# Shaping a nanobody against a MoaD/ThiS family protein

The target is a MoaD/ThiS family protein from an unclassified Candidatus Bathyarchaeota archaeon. Its site combines a β-strand, an adjoining loop and neighbouring helices.

Target sequence: MKTINVKVKFIGIFKGALGGGEASIKLKEESPLRELIRELAKLSPRLGHMLIDPELGDPRPNAVILVNGMEITILNGLDTRMRNGDEVVLIPVTHGG

Starting nanobody: EVQLVESGGGLVQPGRSLTLSCAASGFSVSDYSMGWYRQAPGKQRELVAAIYHEIIFNADSVKGRFTISRDNAKNSIYLQMNSLRPEDTALYYCAAYDPDETGRMYWGQGTQVTVSS

All structures and outcomes here are computed rather than measured, with each effect drawn from a comparison of predicted interfaces. Numbering is sequential along each chain and follows no antibody scheme.

At the start, the binder's CDR2 lies along the target strand from Gly21 to Lys26, while CDR1 and CDR3 meet a helix end around target Leu43. Each candidate makes replacements in the reference, the best design so far, and is compared with it.

## 1. What do Ser33Asn and Asn58Asp do together?

They are predicted to impair binding severely. In the reference, Ser33 of CDR1 rests against target Leu43 and hydrogen-bonds to its backbone, while Asn58 of CDR2 only grazes target Glu22. The candidate cannot be placed reliably, and neither replacement can be blamed alone. Both are dropped.

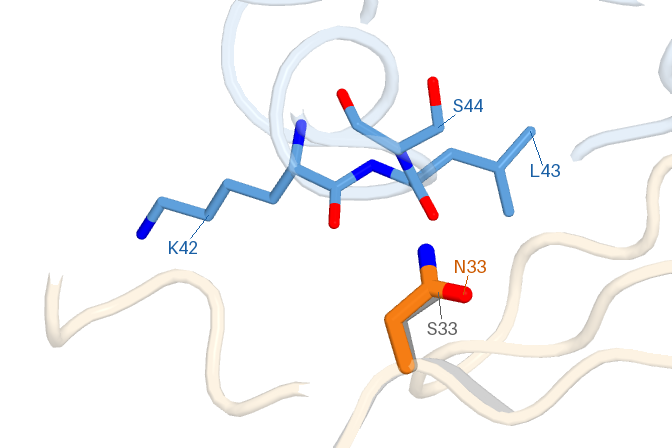
Ser33Asn overlaid on the reference pose, with the old side chain gray, the new one orange and target Lys42, Leu43 and Ser44 blue. Each close-up shows one of several predicted models, with close polar atoms joined by dashes; the description keeps to bonds found in a majority of the models.

## 2. How does Ala59Val with Tyr97Glu fare?

Predicted affinity falls, so the reference stays. Tyr97 in CDR3 covers target Ser44 and Pro45, whereas glutamate reaches only Pro45. Position 59 in CDR2 remains peripheral. Elsewhere, binder Met105 leaves target Pro45, and binder Thr102 gains packing and a hydrogen bond with target His49. Poorer nonpolar cover of the proline may outweigh that gain.

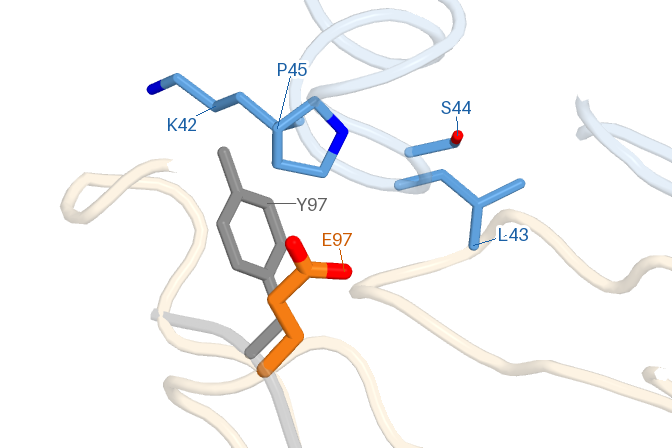
Tyr97Glu beside target Lys42, Leu43, Ser44 and Pro45.

## 3. What follows from Tyr52Gln and Phe57Arg?

The modelled interface deteriorates sharply, and the pair is set aside. Both positions are in CDR2: Tyr52 leans on target Lys42, and Phe57 nestles among target Leu18, Ala23, Leu43 and their neighbours. No dependable pose emerges, perhaps because that largely nonpolar hollow cannot compensate for burying a charge.

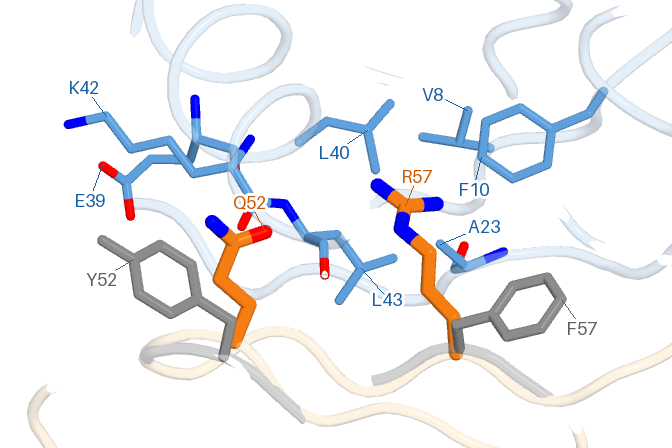
Tyr52Gln and Phe57Arg overlaid on the reference pose, near target Phe10, Ala23, Lys42 and Leu43.

## 4. What about Tyr52Phe with Ile56Tyr?

This pair is predicted to improve binding and joins the reference. Without its hydroxyl, the ring at 52 touches target Glu39 and Leu43 as well as Lys42, and binder His53 gains packing against target Glu39. Tyr56 in CDR2 keeps the backbone hydrogen bond to target Ser24. A snugger fit against the helix is a plausible cause, though the replacements are not tested separately.

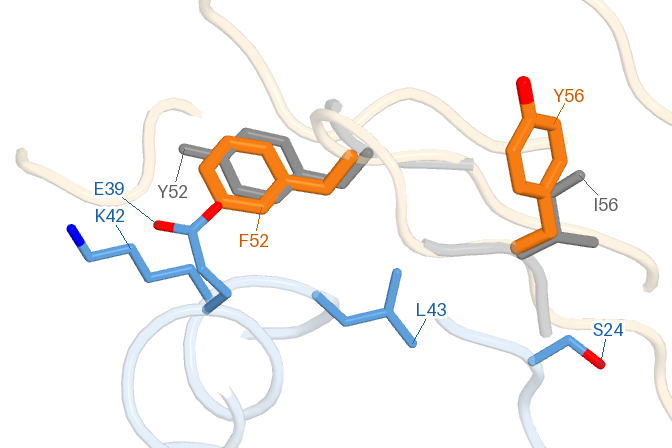
Tyr52Phe and Ile56Tyr with target Ser24, Glu39, Lys42 and Leu43.

## 5. What does Phe57Asn change?

The modelled interaction gets much weaker. Asparagine hydrogen-bonds to the backbone of target Leu18 and still touches Leu18 and Ala23, but gives up target Gly20, Glu22 and Leu43. Binder Ser33 also loses its packing against that Leu43. A new polar bond seems poor payment for a ring spanning strand and helix, and Phe57 stays.

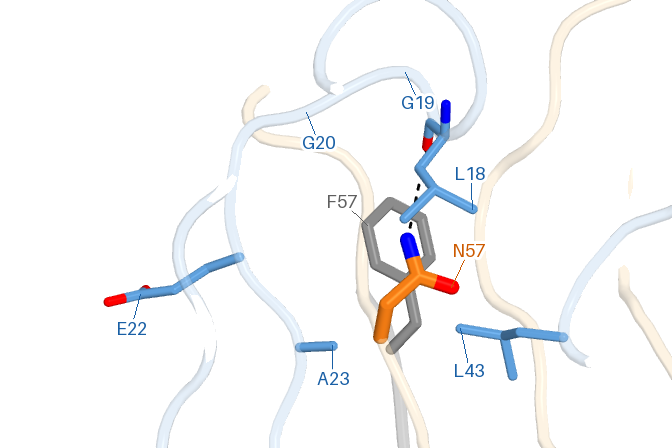
Phe57Asn among target Leu18, Gly20, Glu22, Ala23 and Leu43.

## 6. How do Ile55Val and Tyr56Trp perform?

Predicted affinity rises, and both are carried forward. Val55 in CDR2 still meets target Ile25, Glu39 and Leu43, though not Leu40 in this model. Trp56 keeps the backbone bond and adds packing along target Ser24, Ile25 and Lys26. Binder Asn58 gains a backbone bond to target Glu22. Together, the broader ring and smaller neighbour may let the strands pair more fully.

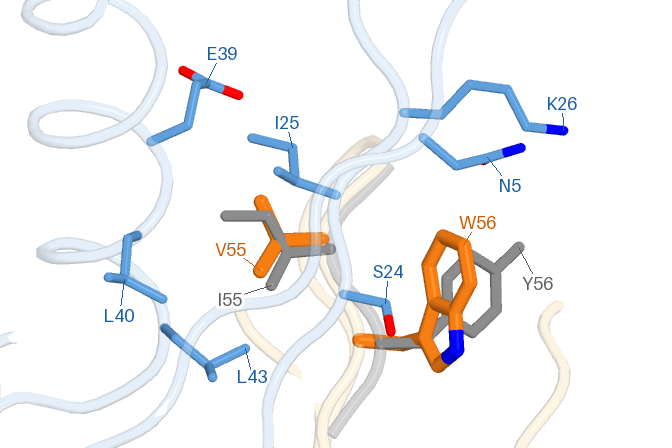
Ile55Val and Tyr56Trp with target Ser24, Ile25, Lys26, Glu39, Leu40 and Leu43.

## 7. What happens with Ser33Glu and Tyr97Met?

The combination is predicted to be highly damaging and is discarded. Ser33 and Tyr97 normally meet the target from Leu43 to Pro45, but this candidate finds no convincing placement. A long, charged side chain may not fit where serine approaches the target backbone; methionine's share is unknown.

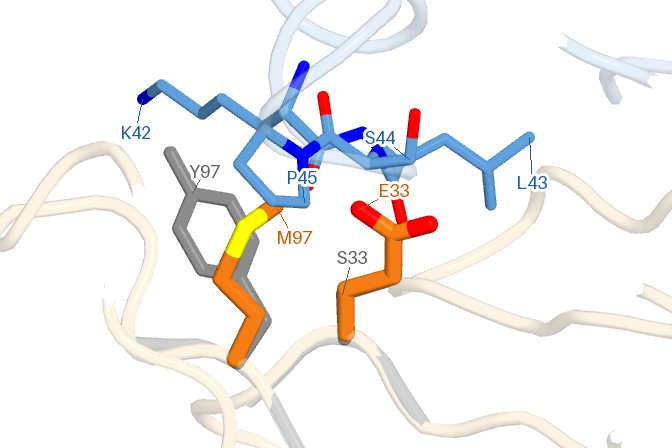
Ser33Glu and Tyr97Met overlaid on the reference pose, beside target Lys42 to Pro45.

## 8. Where do Phe57Lys and Pro99Gln lead?

Predicted affinity falls steeply, leaving the reference unchanged. Lysine brings a charge to the position facing target Leu18 and Leu43, while glutamine replaces a rigid CDR3 proline that touches target Lys42. Either could matter, and the pose is too uncertain to tell.

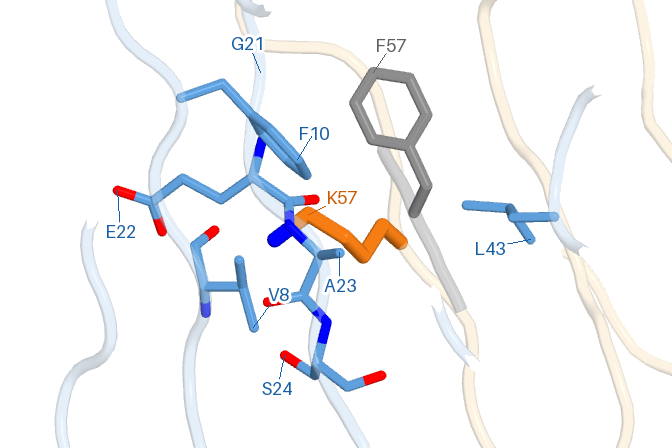
Phe57Lys overlaid on the reference pose, near target Phe10, Ala23 and Leu43.

## 9. What is the effect of Trp56Asn with Phe57Arg?

The modelled interaction becomes far weaker, so neither is kept. Adjacent rings that cover the target strand from Gly21 to Lys26 give way to polar groups, and the binder has no clear docking position. Lost nonpolar surface is a likely reason.

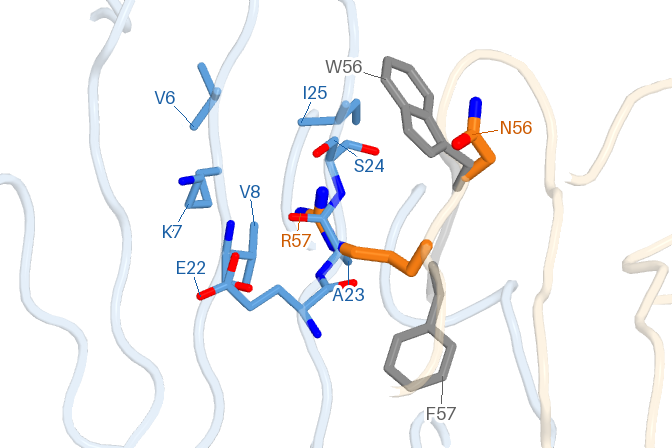
Trp56Asn and Phe57Arg overlaid on the reference pose, along target Glu22 to Ile25.

## 10. How does Met105Tyr compare?

The modelled interface improves, making this candidate the reference. Both side chains at this CDR3 position touch target Pro45, but a flat aromatic ring may suit proline better than a flexible chain does. Framework Asp60 trades packing against target Gly21 for a backbone bond to Gly20, and binder Tyr97 loses target Ser44, so the benefit may not be purely local.

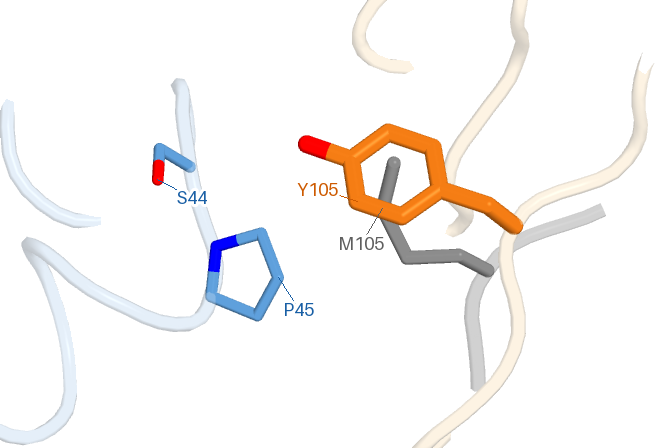
Met105Tyr beside target Ser44 and Pro45.

## 11. What comes of pairing Ser33Glu with Trp56Asn?

The pair is predicted to impair binding greatly and is dropped. It removes both the serine bonded to target Leu43 and the ring lying over target Ser24 and Ile25. Helix and strand contacts may suffer together, though there is no trustworthy pose to show it.

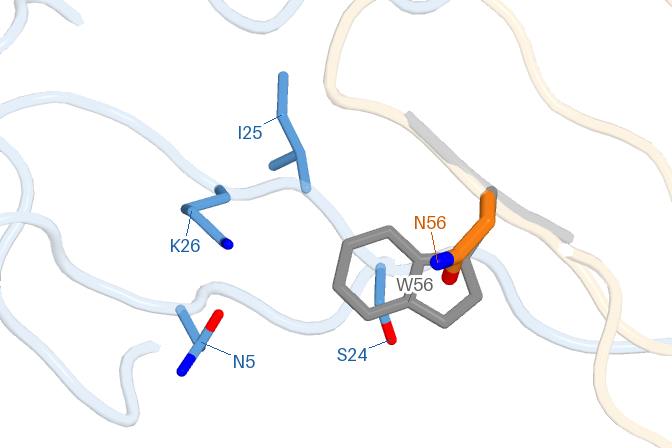
Trp56Asn overlaid on the reference pose, near target Asn5, Ser24, Ile25 and Lys26.

## 12. What does Glu54Tyr do?

The modelled interaction gets weaker, and Glu54 remains. Either residue at this CDR2 position rests against target Lys26 and pairs with its backbone, so the local contacts do not explain the result. Glutamate may offer a general attraction to the positive lysine. The distant backbone bond between binder Asp60 and target Gly20 also disappears.

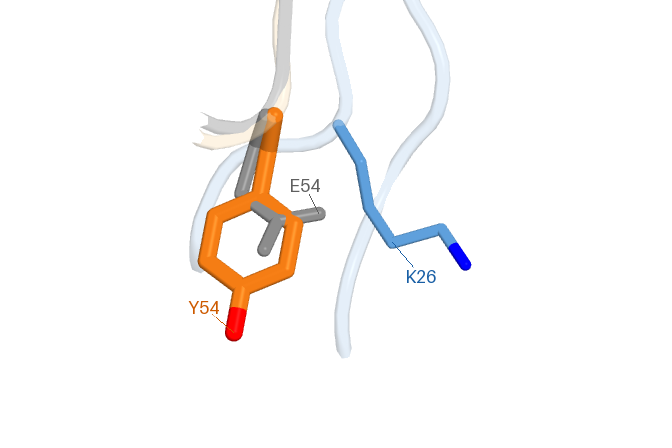
Glu54Tyr beside target Lys26.

## 13. How does Ser33Glu behave alone?

It is predicted to be severely damaging, and serine stays. With the small partner of target Leu43 replaced, the complex cannot be modelled with confidence. Glutamate probably crowds the helix end, and its carboxylate cannot donate a hydrogen bond to a backbone carbonyl. This could suffice to explain candidates 7 and 11, without clearing their other replacements.

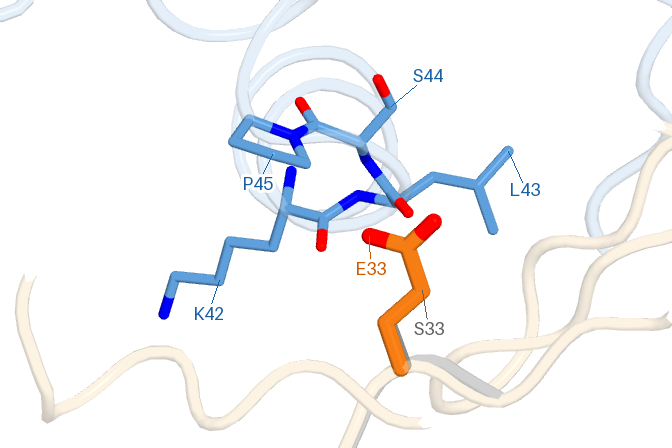
Ser33Glu overlaid on the reference pose, beside target Lys42 to Pro45.

## 14. What happens with Phe57Trp?

The modelled interface deteriorates greatly, so the reference holds. Tryptophan keeps target Leu18, Gly20 and Ala23 and adds Gly19, but loses Gly21, Glu22 and Leu43. The backbone bonds from binder Asn58 and Asp60 to target Glu22 and Gly20 also vanish. The larger ring appears to wedge the chains apart, suggesting that shape matters alongside aromatic character.

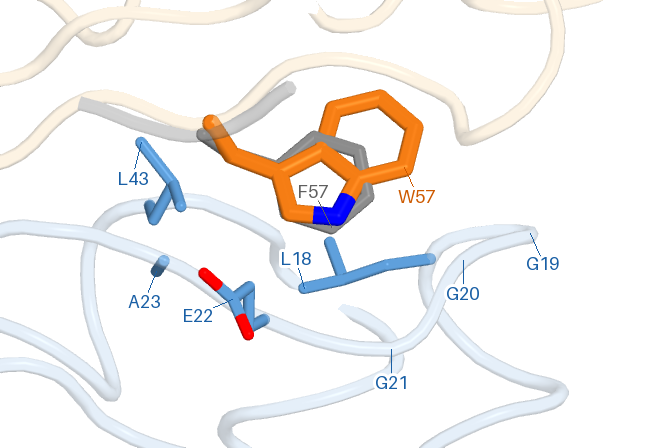
Phe57Trp among target Leu18 to Ala23 and Leu43.

## 15. How do Trp56Lys and Phe57Arg fare?

Predicted affinity falls a long way, and both are discarded. Flexible, positive side chains replace the rings lying on target Ile25 and between Leu18 and Leu43, and no reliable arrangement results. Any attraction to nearby target Glu22 seems unable to make up for that packing.

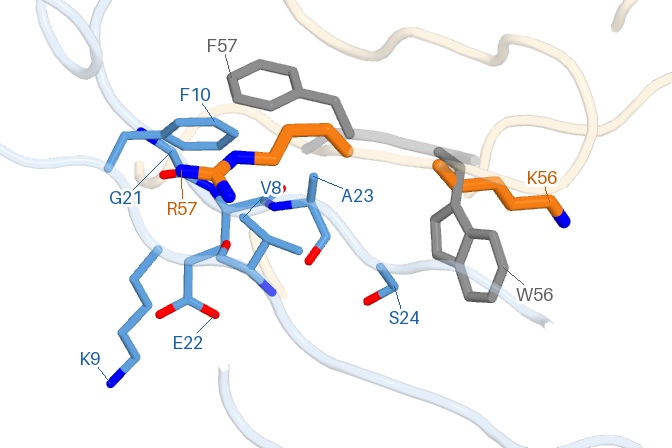
Trp56Lys and Phe57Arg overlaid on the reference pose, near target Phe10 and Gly21 to Ser24.

## 16. What do Val55Thr and Pro99Tyr bring?

They are predicted to impair binding heavily and are not retained. Threonine resembles valine in shape but brings a hydroxyl to a spot facing target Ile25, Leu40 and Leu43. Tyrosine replaces the compact proline beside target Lys42. With the pose uncertain, a buried polar group and a reshaped CDR3 are both possible causes.

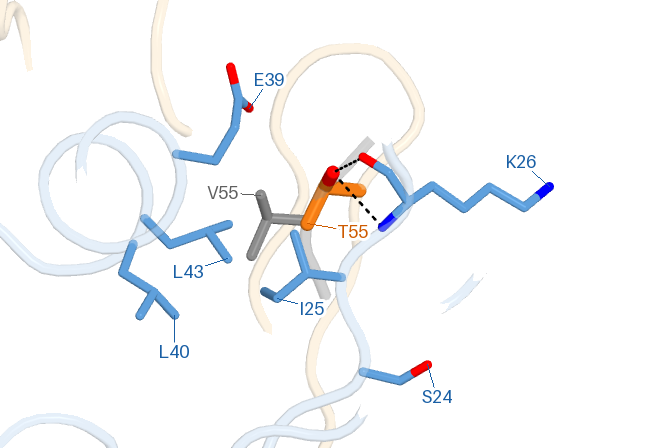
Val55Thr with target Ile25, Glu39, Leu40 and Leu43.

## 17. What follows from Phe52Asp?

The modelled interaction weakens drastically, and Phe52 is kept. Its ring lies against target Lys42 and Leu43, whereas the aspartate candidate has no well-defined placement. Aspartate offers little nonpolar surface and may also repel target Glu39.

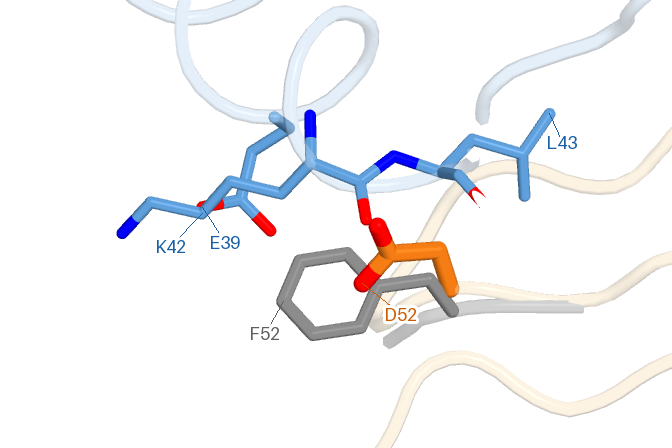
Phe52Asp overlaid on the reference pose, near target Glu39, Lys42 and Leu43.

## 18. What about Ser33Glu with Phe57Val?

This pair is predicted to be very damaging and is set aside. Both original residues touch target Leu43, and without them no credible pose forms. Valine may underfill the hollow, but Ser33Glu alone gives a large loss, so valine's effect cannot be read here.

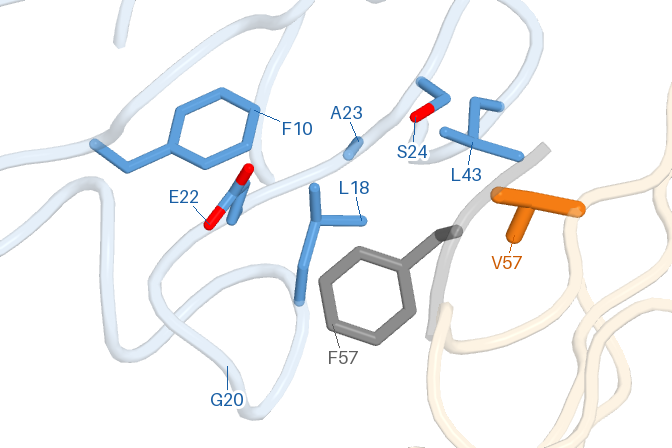
Phe57Val among target Phe10, Leu18, Ala23 and Leu43.

## 19. How do Phe57Leu and Tyr105Leu compare?

Predicted affinity falls, and the reference stands. Leu57 keeps target Leu18, Ala23 and Leu43 but loses Gly20 to Glu22, while Leu105 has no lasting hold on target Pro45. Binder Asn58 loses its backbone bond, and that of Asp60 shifts from target Gly20 to Gly19. The surviving nonpolar bridge to target Leu43 may explain why the loss is milder than in other candidates altering position 57.

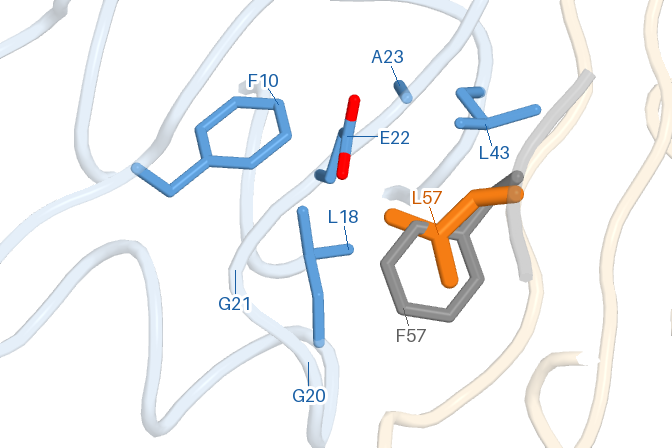
Phe57Leu among target Leu18, Gly20 to Ala23 and Leu43.

## What this target wants from a binder

Candidate 10 is the best overall. It differs from the start by Tyr52Phe, Ile55Val, Ile56Trp and Met105Tyr, and its modelled interaction is far stronger.

Final sequence: EVQLVESGGGLVQPGRSLTLSCAASGFSVSDYSMGWYRQAPGKQRELVAAIFHEVWFNADSVKGRFTISRDNAKNSIYLQMNSLRPEDTALYYCAAYDPDETGRYYWGQGTQVTVSS

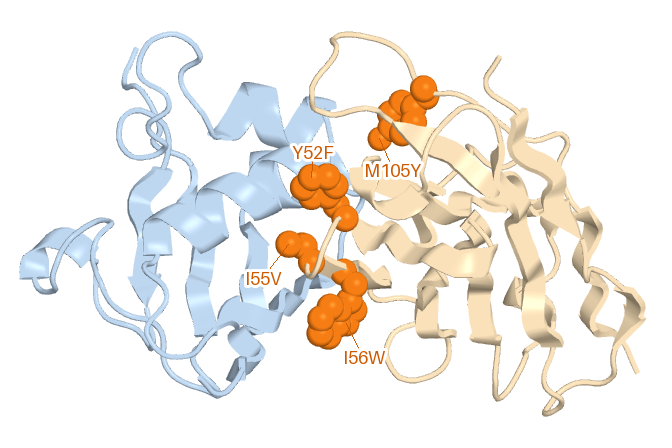
The whole final complex, with the target pale blue, the binder pale orange and side chains that differ from the start as orange spheres.

The predictions favor a CDR2 that pairs with the target strand, with the backbones of binder positions 54, 56 and 58 bonded to target Lys26, Ser24 and Glu22. Binder Asp60 extends this pairing, Lys63 forms a salt bridge with target Glu22, and binder His53 hydrogen-bonds to target Glu39.

Nonpolar packing centres on target Leu43. Phenylalanine is favored at binder position 57, where both polar asparagine and bulkier tryptophan do much worse. Phe52, Val55 and Trp56 complete the favored surface, although each arrives as part of a pair. Around it, the models prefer a small hydrogen-bond donor, serine, at 33, glutamate over tyrosine at 54, and an aromatic ring at 105, joining Tyr97 against target Pro45.

The predictions argue against acidic residues at 33 or 52 and against charge or a change of size at 57. With less certainty, since those replacements come only in pairs, they also discourage polar, non-aromatic side chains at 55 and 56 and the loss of Tyr97 or Pro99.